# Editing a nanobody against a bacterial iron-trafficking protein

A phenylalanine sits in a loop of the probable Fe(2+)-trafficking protein of Acinetobacter baumannii, its large ring flanked by an aspartate and an alanine. Just past it come a proline, another phenylalanine and another proline, making a greasy stretch with few side chains able to form hydrogen bonds. This protein is our target, and the binder is a nanobody, a single antibody domain with three binding loops called CDR1, CDR2 and CDR3.

Target sequence: MSRQVFCRKYQKEMEGLDFAPFPGAKGQEFFENVSKQAWQEWLQHQTTLINEKRLNVFEPEAKKFLEEQREKFFNNDESVEKAEGWKPE

Starting nanobody: QVQLVESGGGLVQAGGSLRLSCAASGFIDLIEVTAWFRRAPGKEREFVAAIFLESGRTFYTDSVKGRFTISRDHAKNTVSLQMNSLRPEDTAVYYCATKGEYWPQFYWGQGTRVTVSA

Structure prediction before any mutation:
Amino acid sequence: MSRQVFCRKYQKEMEGLDFAPFPGAKGQEFFENVSKQAWQEWLQHQTTLINEKRLNVFEPEAKKFLEEQREKFFNNDESVEKAEGWKPE
Amino acid sequence: QVQLVESGGGLVQAGGSLRLSCAASGFIDLIEVTAWFRRAPGKEREFVAAIFLESGRTFYTDSVKGRFTISRDHAKNTVSLQMNSLRPEDTAVYYCATKGEYWPQFYWGQGTRVTVSA
């Protein structure tokens, strides 16, 4: 059977990636917690952003923008809950 | 741009060995991972093995574990796949692919043919 992970984005067991999508602790986190499907959807979204904004991915500002968008894509709850988490106090 | 050249493919009898090599040139300083994929006739391309170049961490598909070894050479821009105990089902075109920090998709080589005869 294919490797299964509990996908953080879809909140269920799904087929995992074949290997970590990039090196380091964050890449390992994605390998363990993000499904192949969710990662493919991010890659499609990233391609759309690059094309629509005509980004040069070798420029530092474009790199920072894409990293921020990736974090928002996979941390939707974190962005919303940071604002909502303040409220429940 | 990154240019990839695969070599080492050929015809081999079942049980034999081959060593594939992938040499990268161009903007190689940003390559983070090099991987091998294969496509058998009439099949979809499938993952075989990957290596992260800085850490040396490796990944393998289950059907090749214990038989194939991915490694990097002294020249960090060359990655090899040692294929032992080859079986007819390993017959495929093998593709080298690389990916960097900010590249959303792989750059692919032309492929090298491996034929394993019974």

The structures and outcomes here are all model predictions, so experiments might tell a different story. Residues are numbered sequentially along each chain, without an antibody numbering scheme. At each step, a script makes an edit to the current lead, meaning the best design so far, and the variant is compared with it. The starting nanobody has no reliably predicted position on the target, so we begin without knowing what its side chains touch.

Step 1. The first edit, F59→V, trades an aromatic ring in the nanobody's CDR2 for a short, branched side chain. The variant ranks worse and is set aside. It cannot be placed on the target with confidence either, so there are no contacts to explain the drop.

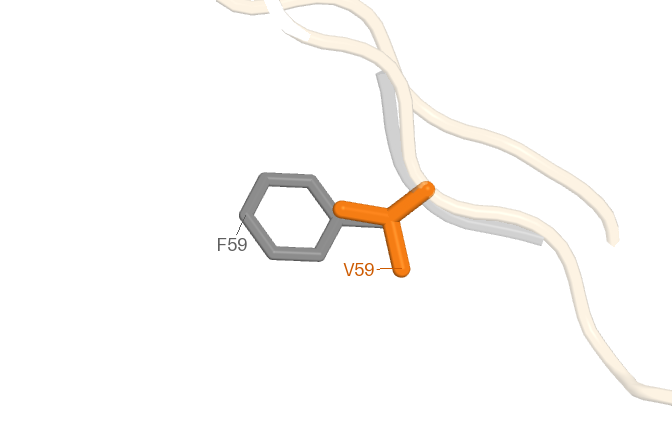
F59→V, with the old binder laid onto the new pose, the old side chain in gray and the new in orange; target residues are blue in close-ups, but none is near enough to draw here. The close-ups each come from a single predicted structure, whose polar contacts are dashed; the text goes by what most predictions agree on, which may be fewer bonds.

Step 2. Also in CDR2, A50→I puts a bulkier hydrocarbon in place of a lone methyl group whose partners are unknown. This ranks worse than the starting design, and alanine stays. Isoleucine may need more room than the position offers, though with the pose still uncertain that is a guess.

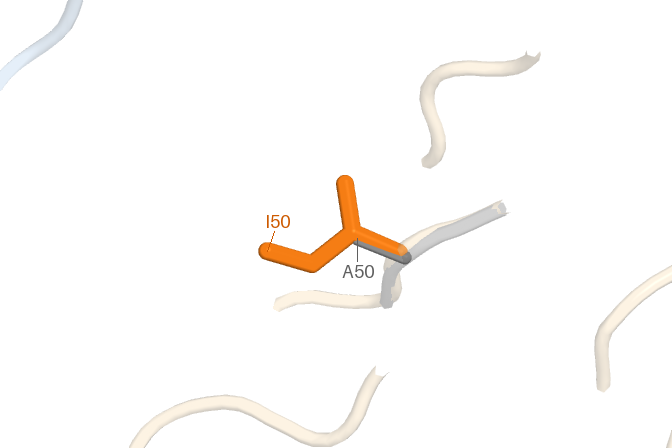
A50→I, with the old binder laid onto the new pose and no target residue close enough to show.

Step 3. In CDR3, F106→Y adds a hydroxyl to a ring that has no dependable contacts so far. The result is a worse ranking, so the edit is dropped. Tyrosine makes the tip of the ring more polar, but the model settles on no interface that could show why this matters.

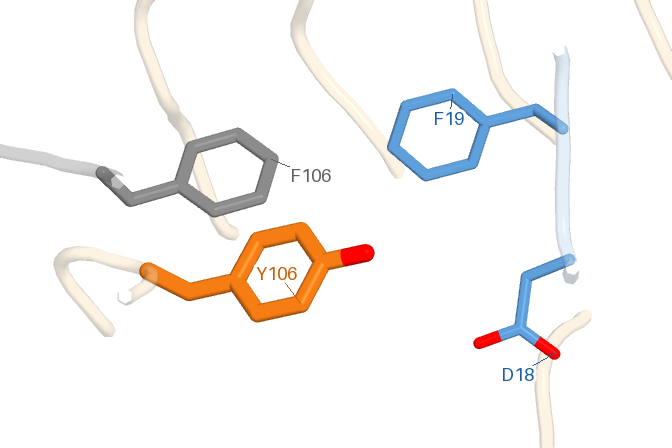
F106→Y beside target residues D18 and F19.

Step 4. L30→Y replaces a CDR1 leucine, likewise without known partners, with a larger aromatic residue. The ranking is essentially unchanged, and the starting design remains the current lead. How the two proteins meet is still unresolved.

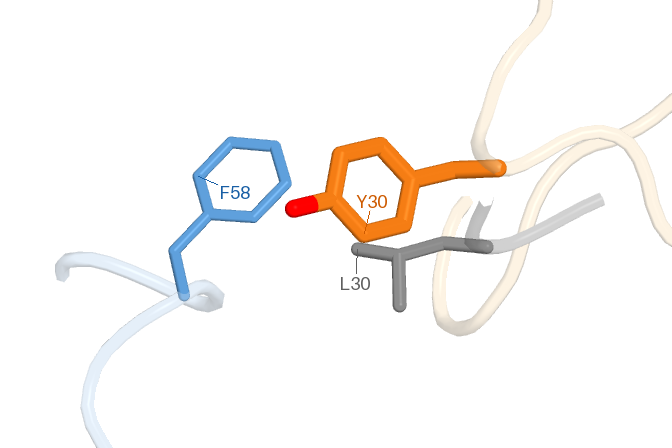
L30→Y with the target's F58.

Step 5. A50→D returns to the CDR2 alanine, its surroundings still unknown, and gives it a negative charge. The variant ranks worse and is discarded. No trustworthy pose emerges, but a greasy replacement and a charged one have now both lost to alanine, which suggests that small size matters here.

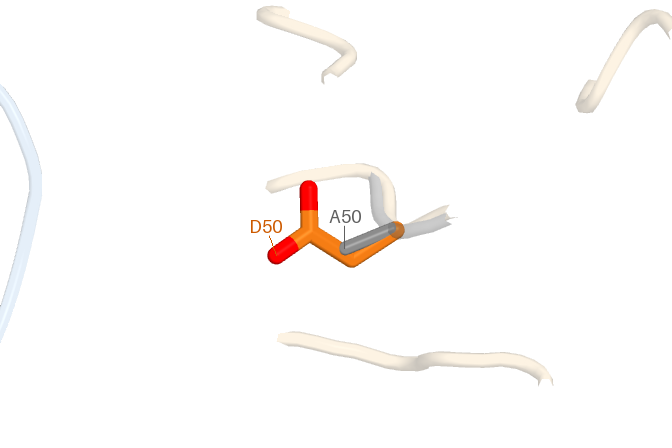
A50→D, with the old binder laid onto the new pose and no target residue within drawing range.

Step 6. Q105→G removes the side chain of a CDR3 glutamine that has no established contacts. This design ranks better and becomes the current lead. There is now a pose to examine, yet G105 makes no consistent contact with the target in it. The benefit is probably indirect: glycine allows backbone shapes that other residues resist, and it may help CDR3 position its other side chains.

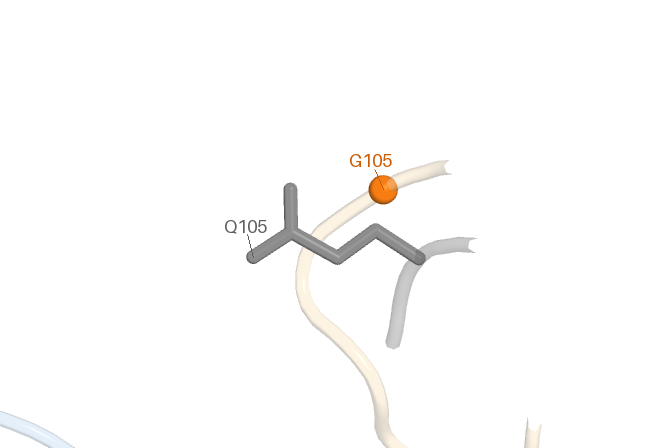
Q105→G, with no target residue near enough to draw.

Step 7. E32→F swaps a CDR1 glutamate, which rests against the target's P23, for phenylalanine. The variant ranks far better, and the current lead now carries Q105→G/E32→F. The new ring lies against target residues P21, F22 and P23. Elsewhere, the nanobody's E101 gains contact with target F22, while its F52 loses contact with target F19, F22 and P23. The likely reason for the gain is a better chemical match, since aromatic rings pack well against prolines and other aromatics, whereas a carboxylate finds no charged partner among them.

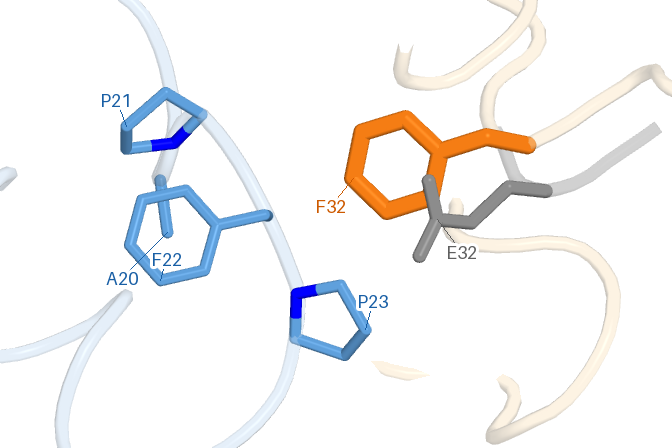
E32→F alongside the target's A20, P21, F22 and P23.

Step 8. F59→V is tried again, now in a design where the nanobody's F59 lies against target residues F19, A20 and F31. It ranks far worse, leaving the current lead in place. With valine, the model can no longer position the nanobody reliably. The short side chain probably cannot span the hydrophobic surface that the ring covers.

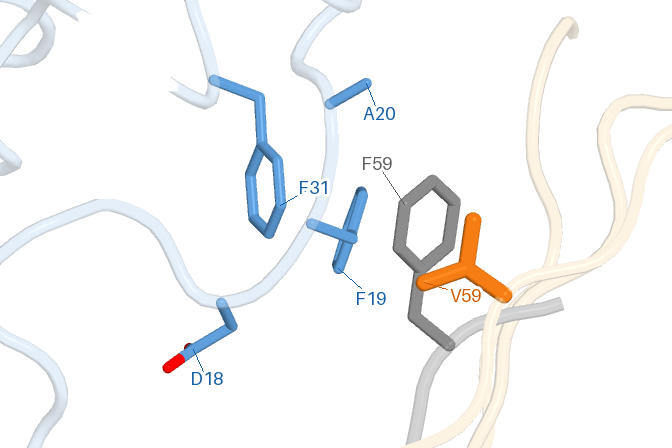
F59→V with target residues D18, F19, A20 and F31.

Step 9. A50→D also gets another try, this time with the alanine's methyl group touching the target's F19. The ranking is far worse, and the edit is not kept. The pose becomes uncertain as well. Aspartate is larger than alanine and costly to pull out of water, so it would be a poor neighbor for a phenylalanine in a tight space. Limited room would also fit the earlier result with isoleucine.

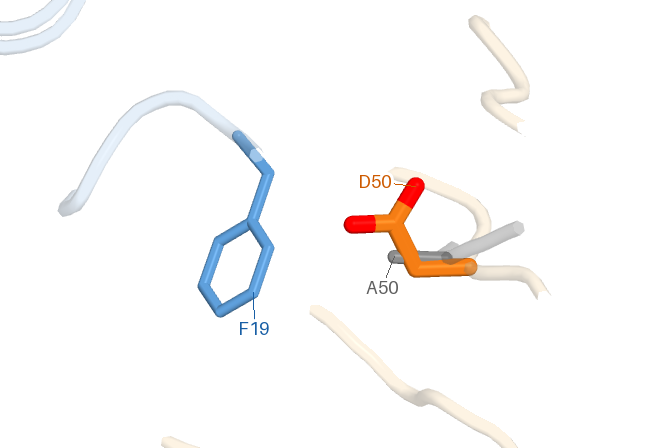
A50→D next to the target's F19.

Step 10. F59→M offers a long, flexible hydrophobic chain in place of the ring that meets target F19, A20 and F31. Methionine ranks far worse, so phenylalanine stays. This variant has no dependable pose. Taken with valine, it suggests that being hydrophobic is not enough at this position, and that the broad, rigid face of a ring is what suits the target.

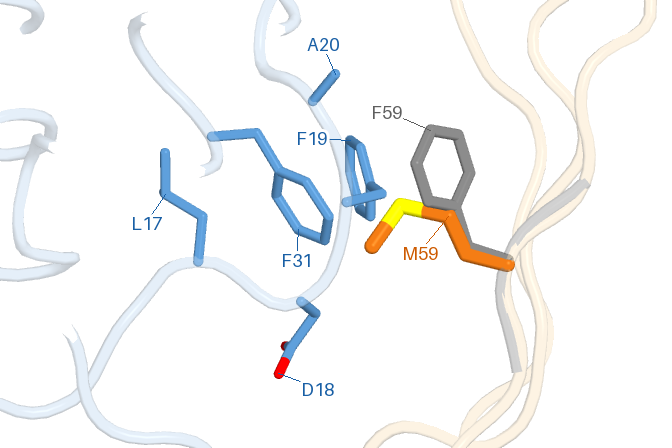
F59→M, with the variant laid onto the earlier design's pose, near target residues L17, D18, F19, A20 and F31.

Step 11. R57→E reverses the charge of a CDR2 residue that forms a hydrogen bond with the target's Q28. It ranks better and joins the edits carried in the current lead. Glutamate gives up the bond to Q28, settles against target P23 and hydrogen-bonds to the backbone of target G24. The shorter side chain may simply fit this loop better, as a carboxylate is a good acceptor for a backbone NH.

Other contacts shift too, and may contribute. The nanobody's A35 now reaches target F19, and its F52 trades target A20 for F19 and P21. Meanwhile, its F32 loses target P21 and its F59 loses target F31.

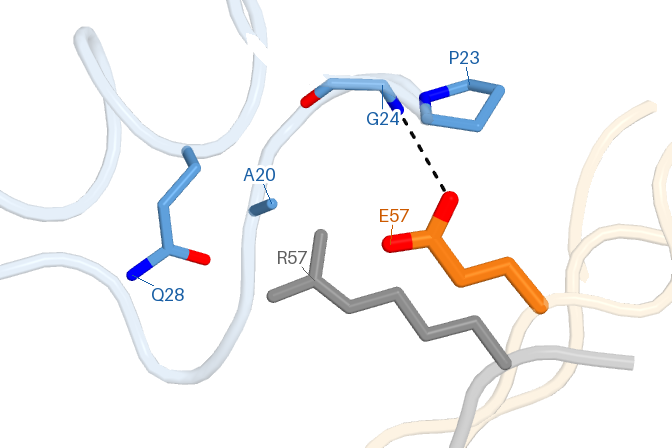
R57→E among the target's A20, P23, G24 and Q28.

Step 12. Y102→S shrinks a CDR3 tyrosine that sits on a separate, largely helical patch of the target, formed by Q46, I50, V57 and L66. The design ranks far worse and is dropped. Serine only grazes target Q46, T47, I50 and V57, and the nanobody's A35 slips away from target F19. Both tyrosine and serine carry a hydroxyl, so the loss most likely comes from removing the ring, which supplies reach and nonpolar surface.

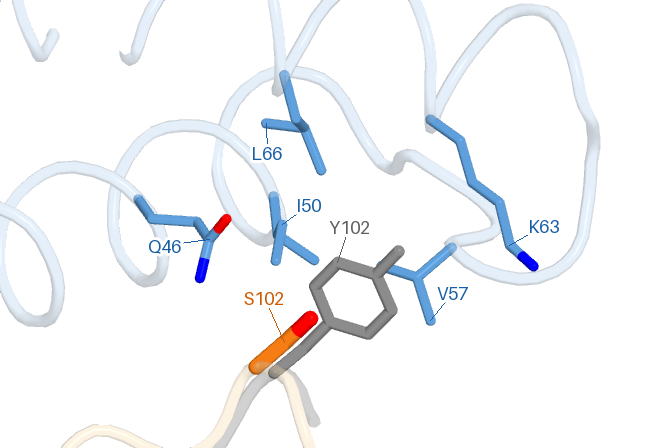
Y102→S with target residues Q46, I50, V57, K63 and L66.

Step 13. L30→I moves the branch point of the CDR1 leucine, which leans on the target's F58. The two designs rank about level, and the current lead keeps leucine. Isoleucine makes no lasting contact with the target, and the contact between nanobody A35 and target F19 goes too. Since tyrosine also made little difference in the starting design, position 30 appears to contribute little to predicted binding.

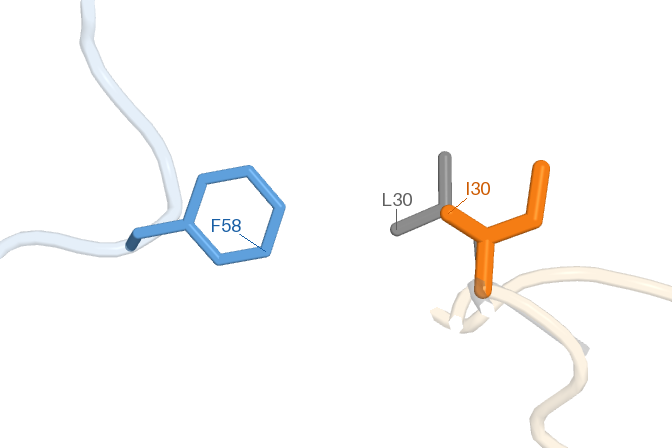
L30→I and the target's F58.

Step 14. A35→W puts the largest side chain in place of a CDR1 alanine that touches the target's F19. Tryptophan ranks far worse and is not carried forward. The model loses its confident placement of the nanobody. Crowding is a plausible cause, either against the target's ring or among the nanobody's own side chains.

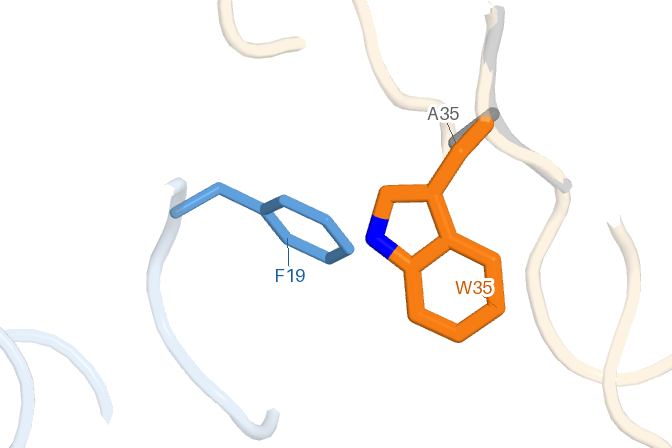
A35→W, with the variant laid onto the earlier design's pose, beside target F19.

Step 15. F52→G strips away a CDR2 ring that lies along target F19, P21, F22 and P23. Without it the design ranks far worse, so the current lead stands. Glycine has no stable contact with the target. The nanobody's S55 and E57 also lose their packing against target P23, and its A35 parts from target F19. Nanobody F32 and F59 regain target P21 and F31 respectively, but that does not make up the difference. The ring seems both to cover the target loop and to help keep neighboring residues seated on it.

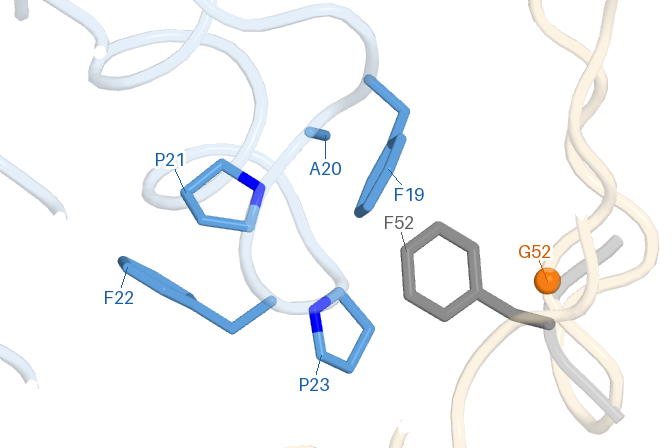
F52→G with the target's F19, A20, P21, F22 and P23.

Step 16. A35→F gives the alanine that touches target F19 a phenyl ring of its own. This ranks far worse, and alanine is retained. The new ring does contact F19, but the nanobody's V33 loses that same residue, its F32 loses target P23 and its L30 loses target F58. As with tryptophan, the added bulk probably pushes the surfaces out of register. Two rings can meet and still leave the interface as a whole fitting less well.

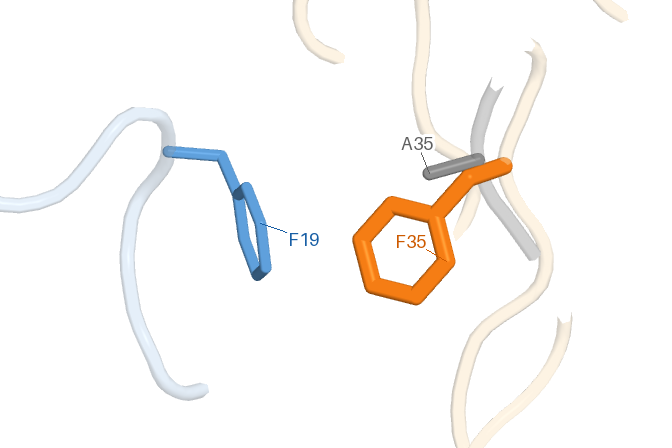
A35→F next to the target's F19.

The best design overall is the one from step 11, Q105→G/E32→F/R57→E. It ranks far better than the starting nanobody, and its interface is predicted with confidence.

Final nanobody: QVQLVESGGGLVQAGGSLRLSCAASGFIDLIFVTAWFRRAPGKEREFVAAIFLESGETFYTDSVKGRFTISRDHAKNTVSLQMNSLRPEDTAVYYCATKGEYWPGFYWGQGTRVTVSA

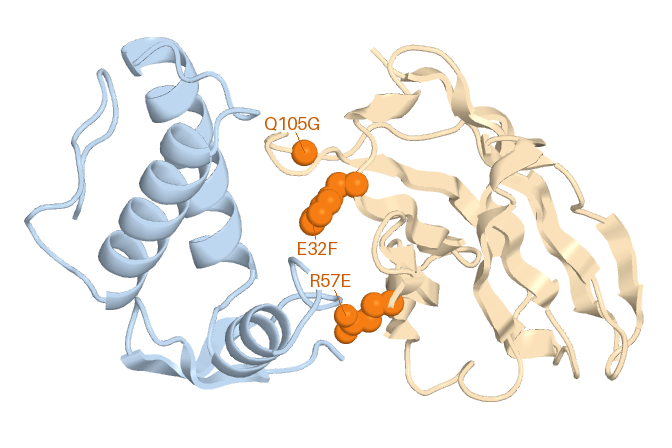
The whole final complex, with the target in pale blue, the nanobody in pale orange and the side chains that differ from the start as orange spheres.

Against this target, the predictions favor a binder that covers the loop from F19 to P23 with aromatic rings while leaving room for the target's own. Target F19 is the hub, surrounded by the nanobody's V33, A35, A50, F52, F59, F106 and the framework residue F47. Binder positions 52 and 59 do best with phenylalanine among the residues tried, and valine and methionine are poor substitutes at 59. Positions 35 and 50 favor alanine, so avoid bulk at either and a negative charge at 50. Phenylalanine also outranks tyrosine at 106, though that comparison comes only from the starting design.

At the loop's other end, around target F22, P23 and G24, the predictions prefer phenylalanine to glutamate at binder position 32, and a glutamate that can bond to the backbone over arginine at 57. The separate patch around target I50 and L66 calls for a large side chain such as tyrosine at binder position 102, where serine falls short. Glycine is favored at 105 even though it does not reliably touch the target, while position 30 tolerates both replacements tried. Above all, the predictions favor keeping the rings at 32, 52, 59 and 102, and keeping the alanines beside the target's F19 small.